The target was the fatty acid metabolism regulator protein from Pasteurellaceae: MQNNNDILKAQSPAALAEEYIVKSIWQDVFPAGSNLPSERDLADKIGVTRTTLREVLQRLARDGWLTIQHGKPTKVNNIWDAAGPNIIETLIALDMQSAPLIIDNMLSLRSKMSESYIYEAVKNSPQKSTALFAELEQLQNTAQDYTEFDYQLFRQFTVVANKPFYRLIFNSLKGVYQRIGLLFFKEKKHRELTKQFYLEMQQICLEGNADAVVDCIRKHNLRSSTYWKAILERLPQNLSD

The starting design was a minibinder of 73 residues with three helices: MLRGLFKLTPRERRKLARAALELARSGGDPFEVELFAFLYVMSGPPDPELTEEERAFLERAARRFYRRWLRPF

Predicted structure:
Amino acid sequence: MQNNNDILKAQSPAALAEEYIVKSIWQDVFPAGSNLPSERDLADKIGVTRTTLREVLQRLARDGWLTIQHGKPTKVNNIWDAAGPNIIETLIALDMQSAPLIIDNMLSLRSKMSESYIYEAVKNSPQKSTALFAELEQLQNTAQDYTEFDYQLFRQFTVVANKPFYRLIFNSLKGVYQRIGLLFFKEKKHRELTKQFYLEMQQICLEGNADAVVDCIRKHNLRSSTYWKAILERLPQNLSD
Amino acid sequence: MLRGLFKLTPRERRKLARAALELARSGGDPFEVELFAFLYVMSGPPDPELTEEERAFLERAARRFYRRWLRPF
Repeated sequence: MQNNNDILKAQSPAALAEEYIVKSIWQDVFPAGSNLPSERDLADKIGVTRTTLREVLQRLARDGWLTIQHGKPTKVNNIWDAAGPNIIETLIALDMQSAPLIIDNMLSLRSKMSESYIYEAVKNSPQKSTALFAELEQLQNTAQDYTEFDYQLFRQFTVVANKPFYRLIFNSLKGVYQRIGLLFFKEKKHRELTKQFYLEMQQICLEGNADAVVDCIRKHNLRSSTYWKAILERLPQNLSD
Repeated sequence: MLRGLFKLTPRERRKLARAALELARSGGDPFEVELFAFLYVMSGPPDPELTEEERAFLERAARRFYRRWLRPF
């Protein structure tokens, strides 16, 4: 029995309703400028009381997500125009509570970006690309060390490729990358999978074989995604109520 | 977004916006246009030095990036 899980927290009805509505706005289920369903229909769909839902709607309106209108349906605001500390803070909290939705998208995004810039790094600077693996033999078989090596490898490829905007992205993502990496690399099998990727990419760099980069990254992303789906199935589902 | 994720200086934000616009004008990679626009839009308020047409373009590109890569469906 796993005793070191993150503490499973029973969501309050208000927290559940807030999460559903914010995710639905973020995902364009409730598009900007549209009207929300009636309070009755929403409360029934979410499984909360109408009193709880009203409290949540009033809070979201104060935070800039919604406009409550007298005698008219509640309107969904344009979050791009209402960006402020409360909306940004809510989105950050949503990202951490919605790890399953975000992790799969982040893996796909990492794969798309890295196929381009790692290809260019290997094509144009194979010796500098090879040097990024210099500490691979010193990599300890722990979640922490794999997470740090993985982050620095992808980030440093952006430096070798001379892609400053991709570098800014990876600098900005360090905290999220580290949290997600610790979850993934907790399992020895996932560390073994990833070490196979490091060894293959090291050889590709050593040979200057840029044409092999895209397939190597896509294979690694596919295998990583398969393991992430297994991890995510073991996490509690926030929207199953 | 994540805490600290889009703490970009005004200079960095302006560089992203200009890079996205230059790529779009030159027929550059649509993925990079959308990515740079997204980072600009989500990291702060509209830059007053951009025209309204430029700001609207960047907002549309940022929305397309969100729908394509961050929204699950």

The site on the target was mostly helical. It included aromatic residues such as Trp26, Trp80, Phe165 and Tyr166, aliphatic ones such as Leu109, Leu168, Ile169 and Leu173, and charged ones such as Asp81, Asp104, Lys112 and Lys163. Every effect described here came from comparing predicted interfaces, so both structures and outcomes were computed rather than measured.

Each trial altered the reference, meaning the best binder so far. At first this was the starting design, which could not be placed on the target with confidence.

## Trial 1: Tyr66

The variant with phenylalanine in place of Tyr66, in the binder's third helix, was predicted to bind about as well as the reference. The substitution kept the ring and removed its hydroxyl. Neither version had a reliable placement, and tyrosine stayed.

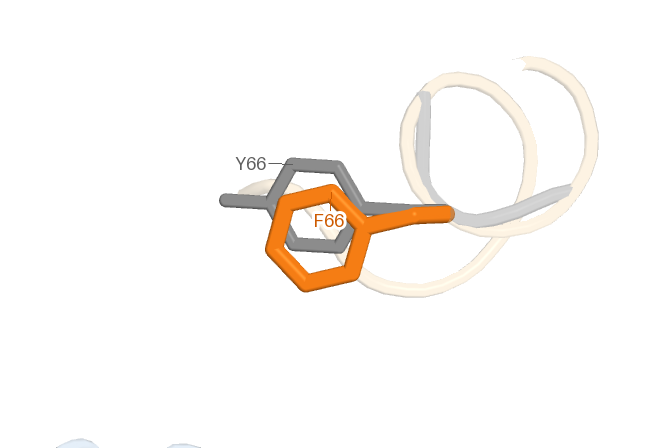
Phenylalanine (orange) in place of Tyr66 (gray), with the old binder laid onto the new pose; target residues, blue in other close-ups, are too distant to appear. Each close-up shows one of several predicted models, with close polar atoms joined by dashes; some don't hold up in repeat predictions, and the text doesn't count them.

## Trial 2: Glu32

Isoleucine in place of Glu32, in the second helix, likely disfavored complex formation. An acidic side chain became a branched hydrocarbon, but without a dependable pose the loss could not be traced to a contact. Glutamate was kept.

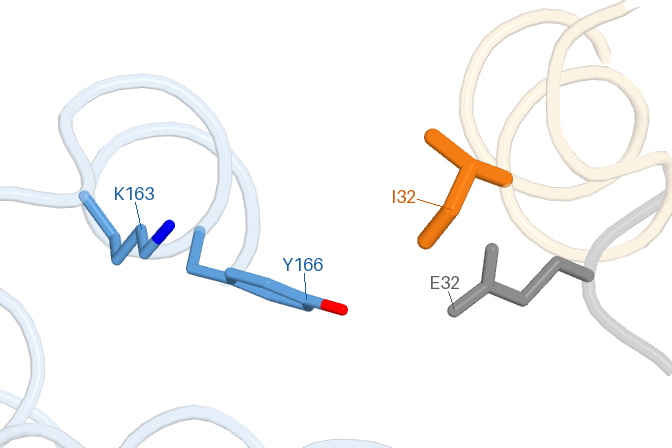
Isoleucine in place of Glu32, with the target's Lys163 and Tyr166.

## Trial 3: Phe31

With aspartate in place of Phe31, also in the second helix, the binder was predicted to hold the target less firmly. Trading a large ring for a small charged group may have removed useful nonpolar surface, although both poses were uncertain. Phenylalanine stayed.

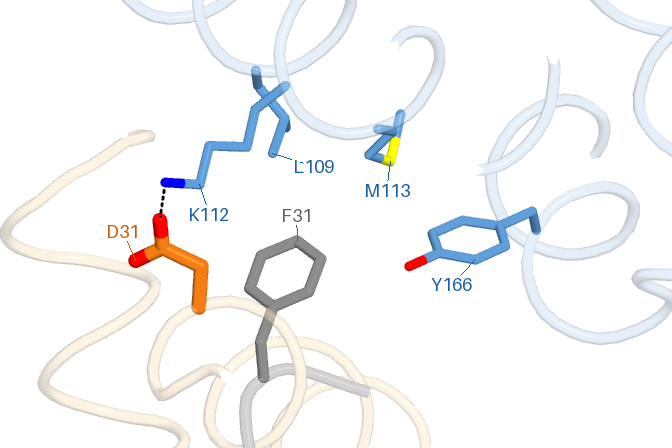
Aspartate in place of Phe31, with the target's Leu109, Lys112, Met113 and Tyr166.

## Trial 4: Glu12

Leucine in place of Glu12, in the first helix, was compared with the reference, and its predicted binding was about equivalent. Removing the charge made no evident difference while the binder's placement remained unsettled, so the substitution was not carried forward.

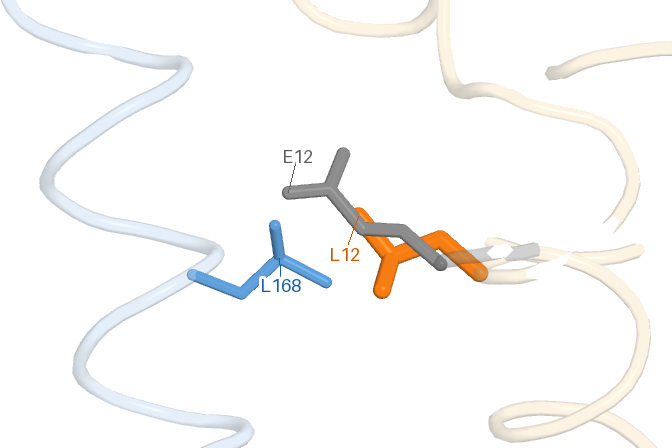
Leucine in place of Glu12, with the target's Leu168.

## Trial 5: Glu32

Leucine in place of Glu32 likely worked against complex formation, and there were again no trustworthy contacts to examine. Leucine generally suits a helix better than isoleucine does, so the decline with both pointed toward the loss of glutamate itself. The reference was unchanged.

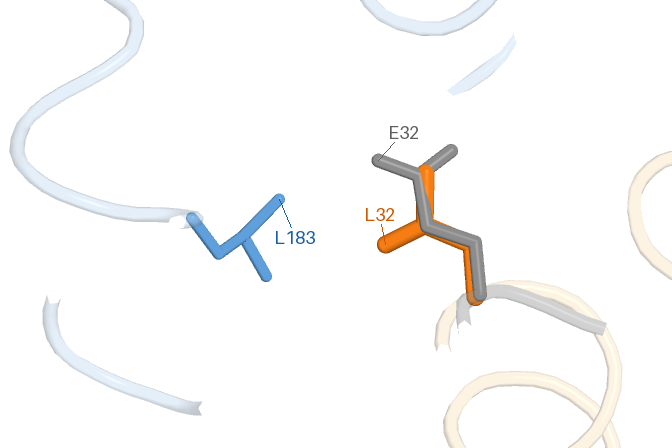
Leucine in place of Glu32, with the target's Leu183 and the old binder laid onto the new pose.

## Trial 6: Leu35 and Tyr66

With proline in place of Leu35 and histidine in place of Tyr66, the binder's modelled hold on the target weakened. Proline lacks the backbone hydrogen that helical bonding needs and may have disturbed the second helix. The poses were unreliable, however, and the two effects could not be separated. Neither substitution was kept.

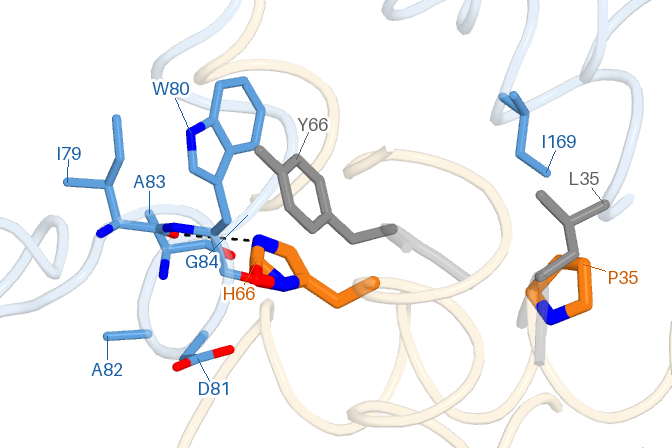
Proline in place of Leu35 and histidine in place of Tyr66, with target residues including Trp80, Asp81 and Ile169.

## Trial 7: Phe31

The variant with tyrosine in place of Phe31 was predicted to bind worse than the reference and was set aside. Tyrosine added only a hydroxyl, which can be costly to bury without a hydrogen-bonding partner, though the structures were too uncertain to confirm that explanation.

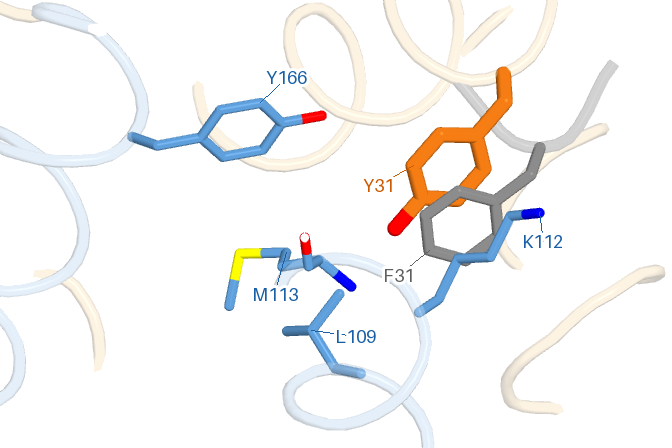
Tyrosine in place of Phe31, with the target's Leu109, Lys112, Met113 and Tyr166.

## Trial 8: Phe65

Tyrosine in place of Phe65, in the third helix, likely made complex formation less favorable. This position may also have preferred a wholly nonpolar ring, but no reliable contacts showed why. The starting design remained the reference.

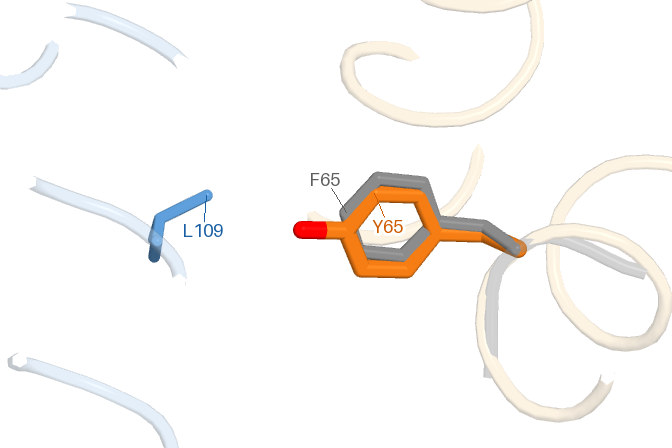
Tyrosine in place of Phe65, with the target's Leu109 and the old binder laid onto the new pose.

## Trial 9: Leu2 and Lys15

With proline in place of Leu2 and methionine in place of Lys15, the binder was predicted to hold the target more firmly, and it now took up a well-defined position. Met15, in the first helix, rested against the target's Phe165, while Pro2, in the opening loop, made no consistent contact.

A flexible, uncharged side chain plausibly suited that aromatic ring better than lysine had. Proline might also have helped by stiffening the loop, so neither could be credited alone. Both entered the new reference.

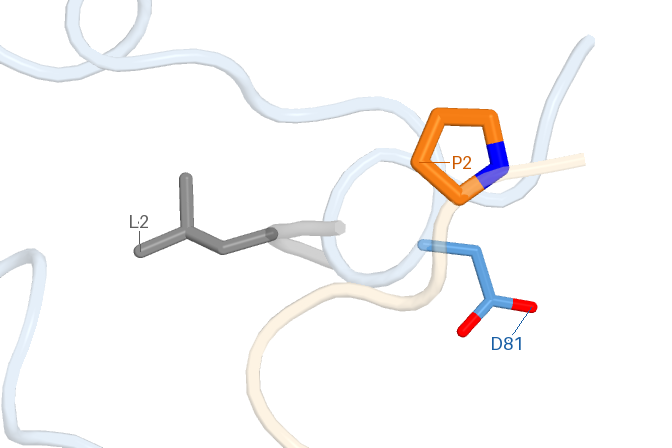
Proline in place of Leu2, with the target's Asp81 and the old binder laid onto the new pose.

## Trial 10: Glu32 and Tyr66

Glutamine in place of Glu32, together with alanine in place of Tyr66, gave worse computed binding than the reference. Glu32 had lain against the target's Tyr166 and hydrogen-bonded to it, while Tyr66 had leaned on the target's Trp26. The variant could no longer be placed reliably.

Glutamine can still form hydrogen bonds but carries no charge, and alanine offers no ring. Either loss could have mattered, and both substitutions were dropped.

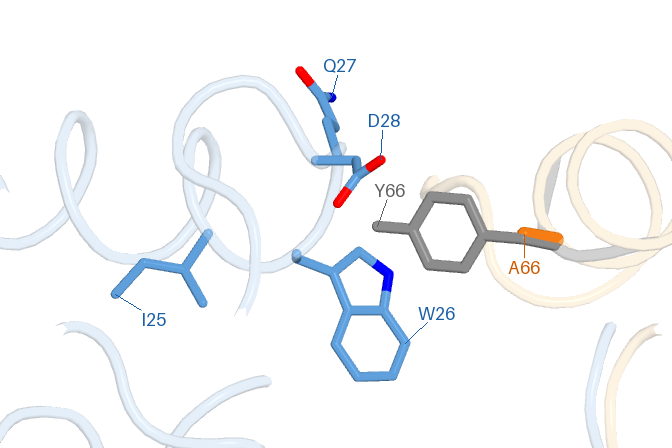
Alanine in place of Tyr66, laid onto the earlier design's pose, with the target's Ile25, Trp26, Gln27 and Asp28.

## Trial 11: Glu32

Isoleucine in place of Glu32, this time in the binder carrying Pro2 and Met15, likely disfavored complex formation by a wide margin. The pose became uncertain, and isoleucine's side chain had no way to reproduce the hydrogen bond to the target's Tyr166. Together with the earlier replacements, this suggested a need for the carboxylate, and Glu32 was retained.

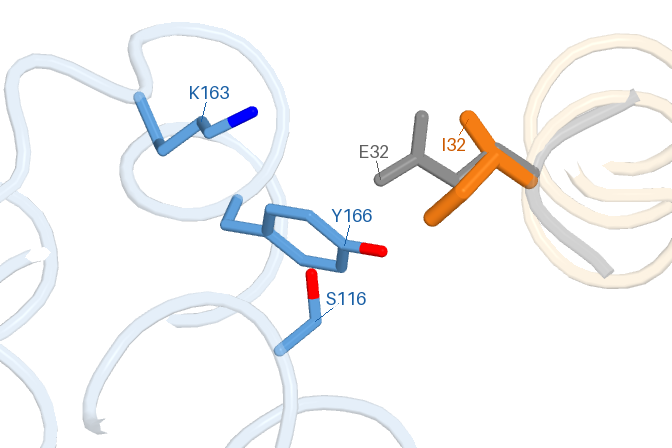
Isoleucine in place of Glu32, laid onto the earlier design's pose, with the target's Ser116, Lys163 and Tyr166.

## Trial 12: Phe31

With leucine in place of Phe31, the binder was expected to grip the target less firmly. The ring had nestled against the target's Leu109, Lys112 and Met113, whereas the leucine variant had no dependable placement. Aspartate, tyrosine and leucine had all fallen short, suggesting that this patch preferred a side chain both aromatic and nonpolar. Phe31 stayed.

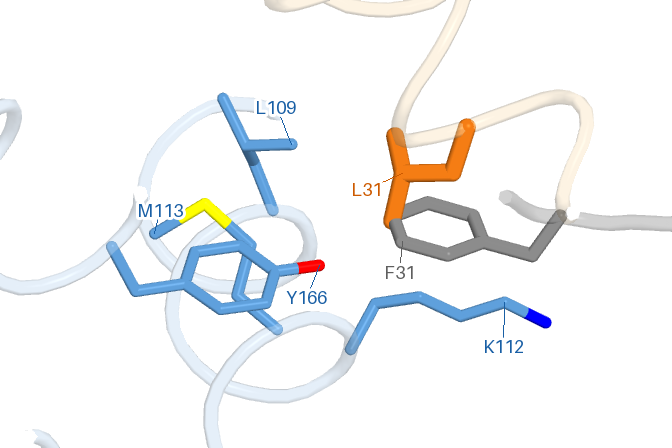
Leucine in place of Phe31, with the target's Leu109, Lys112, Met113 and Tyr166.

## Trial 13: Leu70

The variant with tyrosine in place of Leu70, in the closing loop, roughly matched the reference in predicted binding. Leucine had only grazed the target's Leu109, and tyrosine merely brushed its Trp80 and Leu173.

The binder also shifted, parting its Leu5 from the target's Leu173 and its Tyr66 from the target's Trp26. The larger side chain brought no net benefit, so leucine was kept.

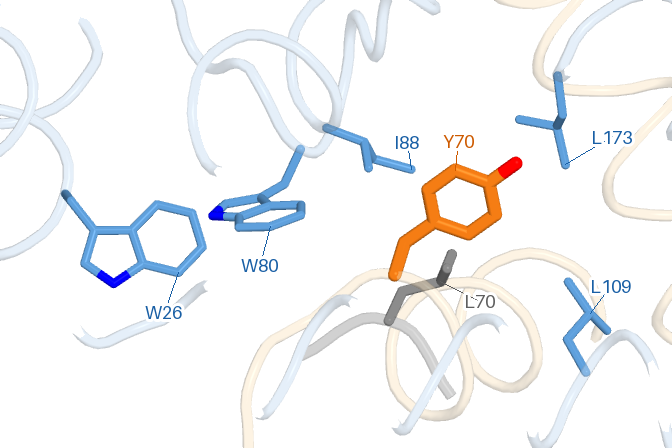
Tyrosine in place of Leu70, with target residues including Trp80, Leu109 and Leu173.

## Trial 14: Leu39

Alanine in place of Leu39, in the second helix, likely favored complex formation by a large margin. Leucine had pressed against the target's Ile169, which alanine only just reached. The binder moved, however, and its opening loop gained contacts with the target's Ser172: Lys7 formed a hydrogen bond between the backbones, and Leu8 settled against the same residue.

The bulky side chain at position 39 may have propped the binder away from a better fit. Less contact at one position was apparently repaid elsewhere, and this variant became the reference.

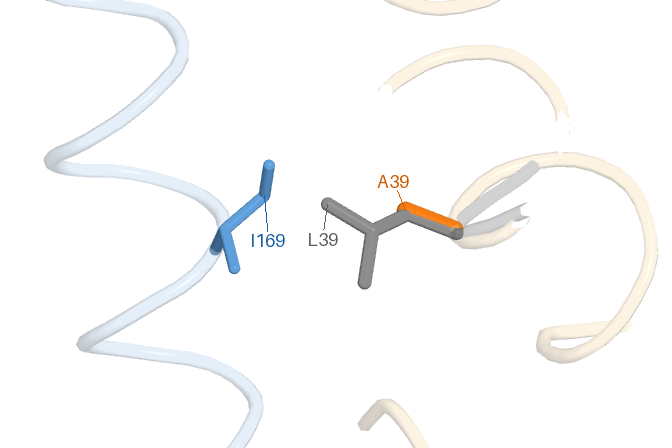
Alanine in place of Leu39, with the target's Ile169 and the old binder laid onto the new pose.

## Trial 15: Arg3 and Gly4

With glutamine in place of Arg3 and threonine in place of Gly4, the binder was predicted to hold the target about as firmly as before. Both original loop residues had skimmed the target's Asn86 and Glu89. Gln3 kept a faint touch on Glu89, and Thr4 had no lasting partner. Such marginal contacts probably left little to lose, and the pair was not adopted.

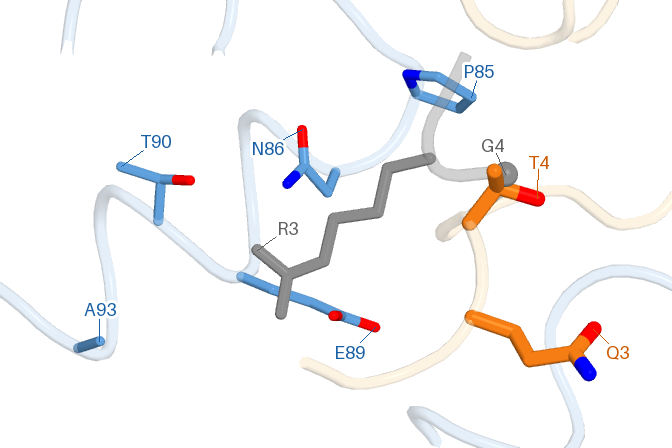
Glutamine in place of Arg3 and threonine in place of Gly4, with target residues including Asn86 and Glu89.

## Trial 16: Leu8

Methionine in place of Leu8, in the opening loop, gave better computed binding than the reference and was kept. Leucine had rested on the target's Ser172, while methionine also reached its Leu168 and Ile169. The longer, unbranched chain probably followed this nonpolar surface more easily.

The pose shifted again. The binder's Pro2 and Leu5 met the target's Trp26 and Trp80, respectively, and the backbone of Gly4 hydrogen-bonded to the target's Asn78. In exchange, Phe6 left the target's Ser172, and Phe31 drew away from the target's Leu109 and Met113.

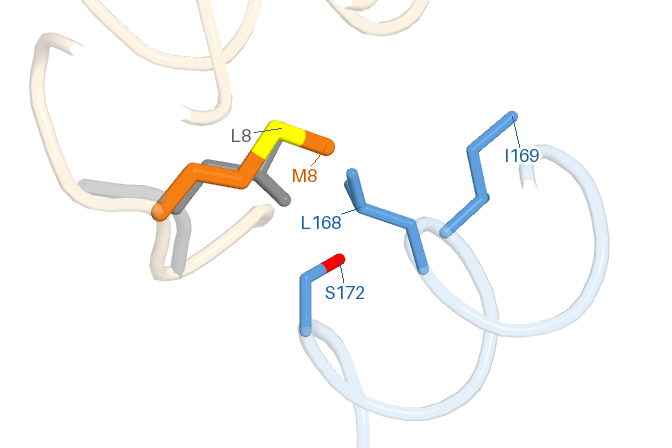
Methionine in place of Leu8, with the target's Leu168, Ile169 and Ser172 and the old binder laid onto the new pose.

## The design and its interface

The best design overall carried Pro2, Met8, Met15 and Ala39. It had a confidently modelled interface and ranked far above the start in predicted binding.

Its sequence was: MPRGLFKMTPRERRMLARAALELARSGGDPFEVELFAFAYVMSGPPDPELTEEERAFLERAARRFYRRWLRPF

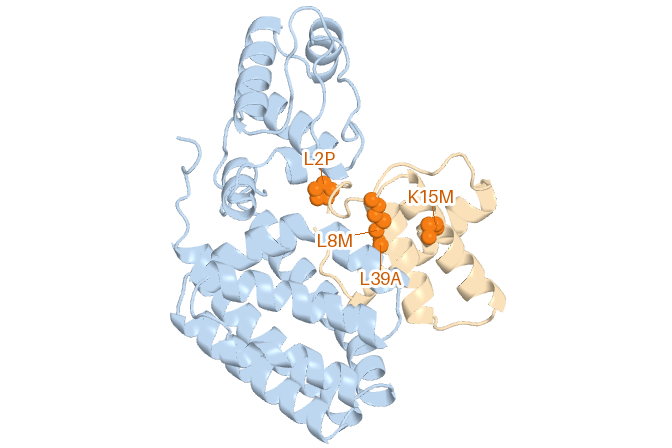
The whole final complex, with the target in pale blue, the binder in pale orange and the side chains that differ from the start as orange spheres.

The predictions favored a binder that covered the target's Phe165, Leu168 and Ile169 with nonpolar side chains. Methionines at binder positions 8 and 15 shared that job with Leu16, Ala19, Leu35 and Phe36, while position 39 did best with a small alanine. Beside this patch, the binder's Glu32 hydrogen-bonded to the target's Tyr166 and formed a salt bridge with its Lys163. Plain phenyl rings were preferred at position 31, against the target's Lys112 and Tyr166, and at position 65, against its Leu109.

The binder's ends extended the interface through contacts that were mostly not tested individually. Leu5 and Phe6 lay against the target's Leu173, and Phe73 against its Leu101 and Ile102. Arg3, Lys7 and Arg71 paired with the target's Asp28, Asp81 and Asp104, respectively.

The predictions argued against a hydrocarbon side chain at position 32, against aspartate, tyrosine or leucine at 31, and against a hydroxyl on the ring at 65. Proline at 35 was suspect, though never tried alone. They also disfavored leucine at 39, where a smaller side chain appeared to let the rest of the binder fit better.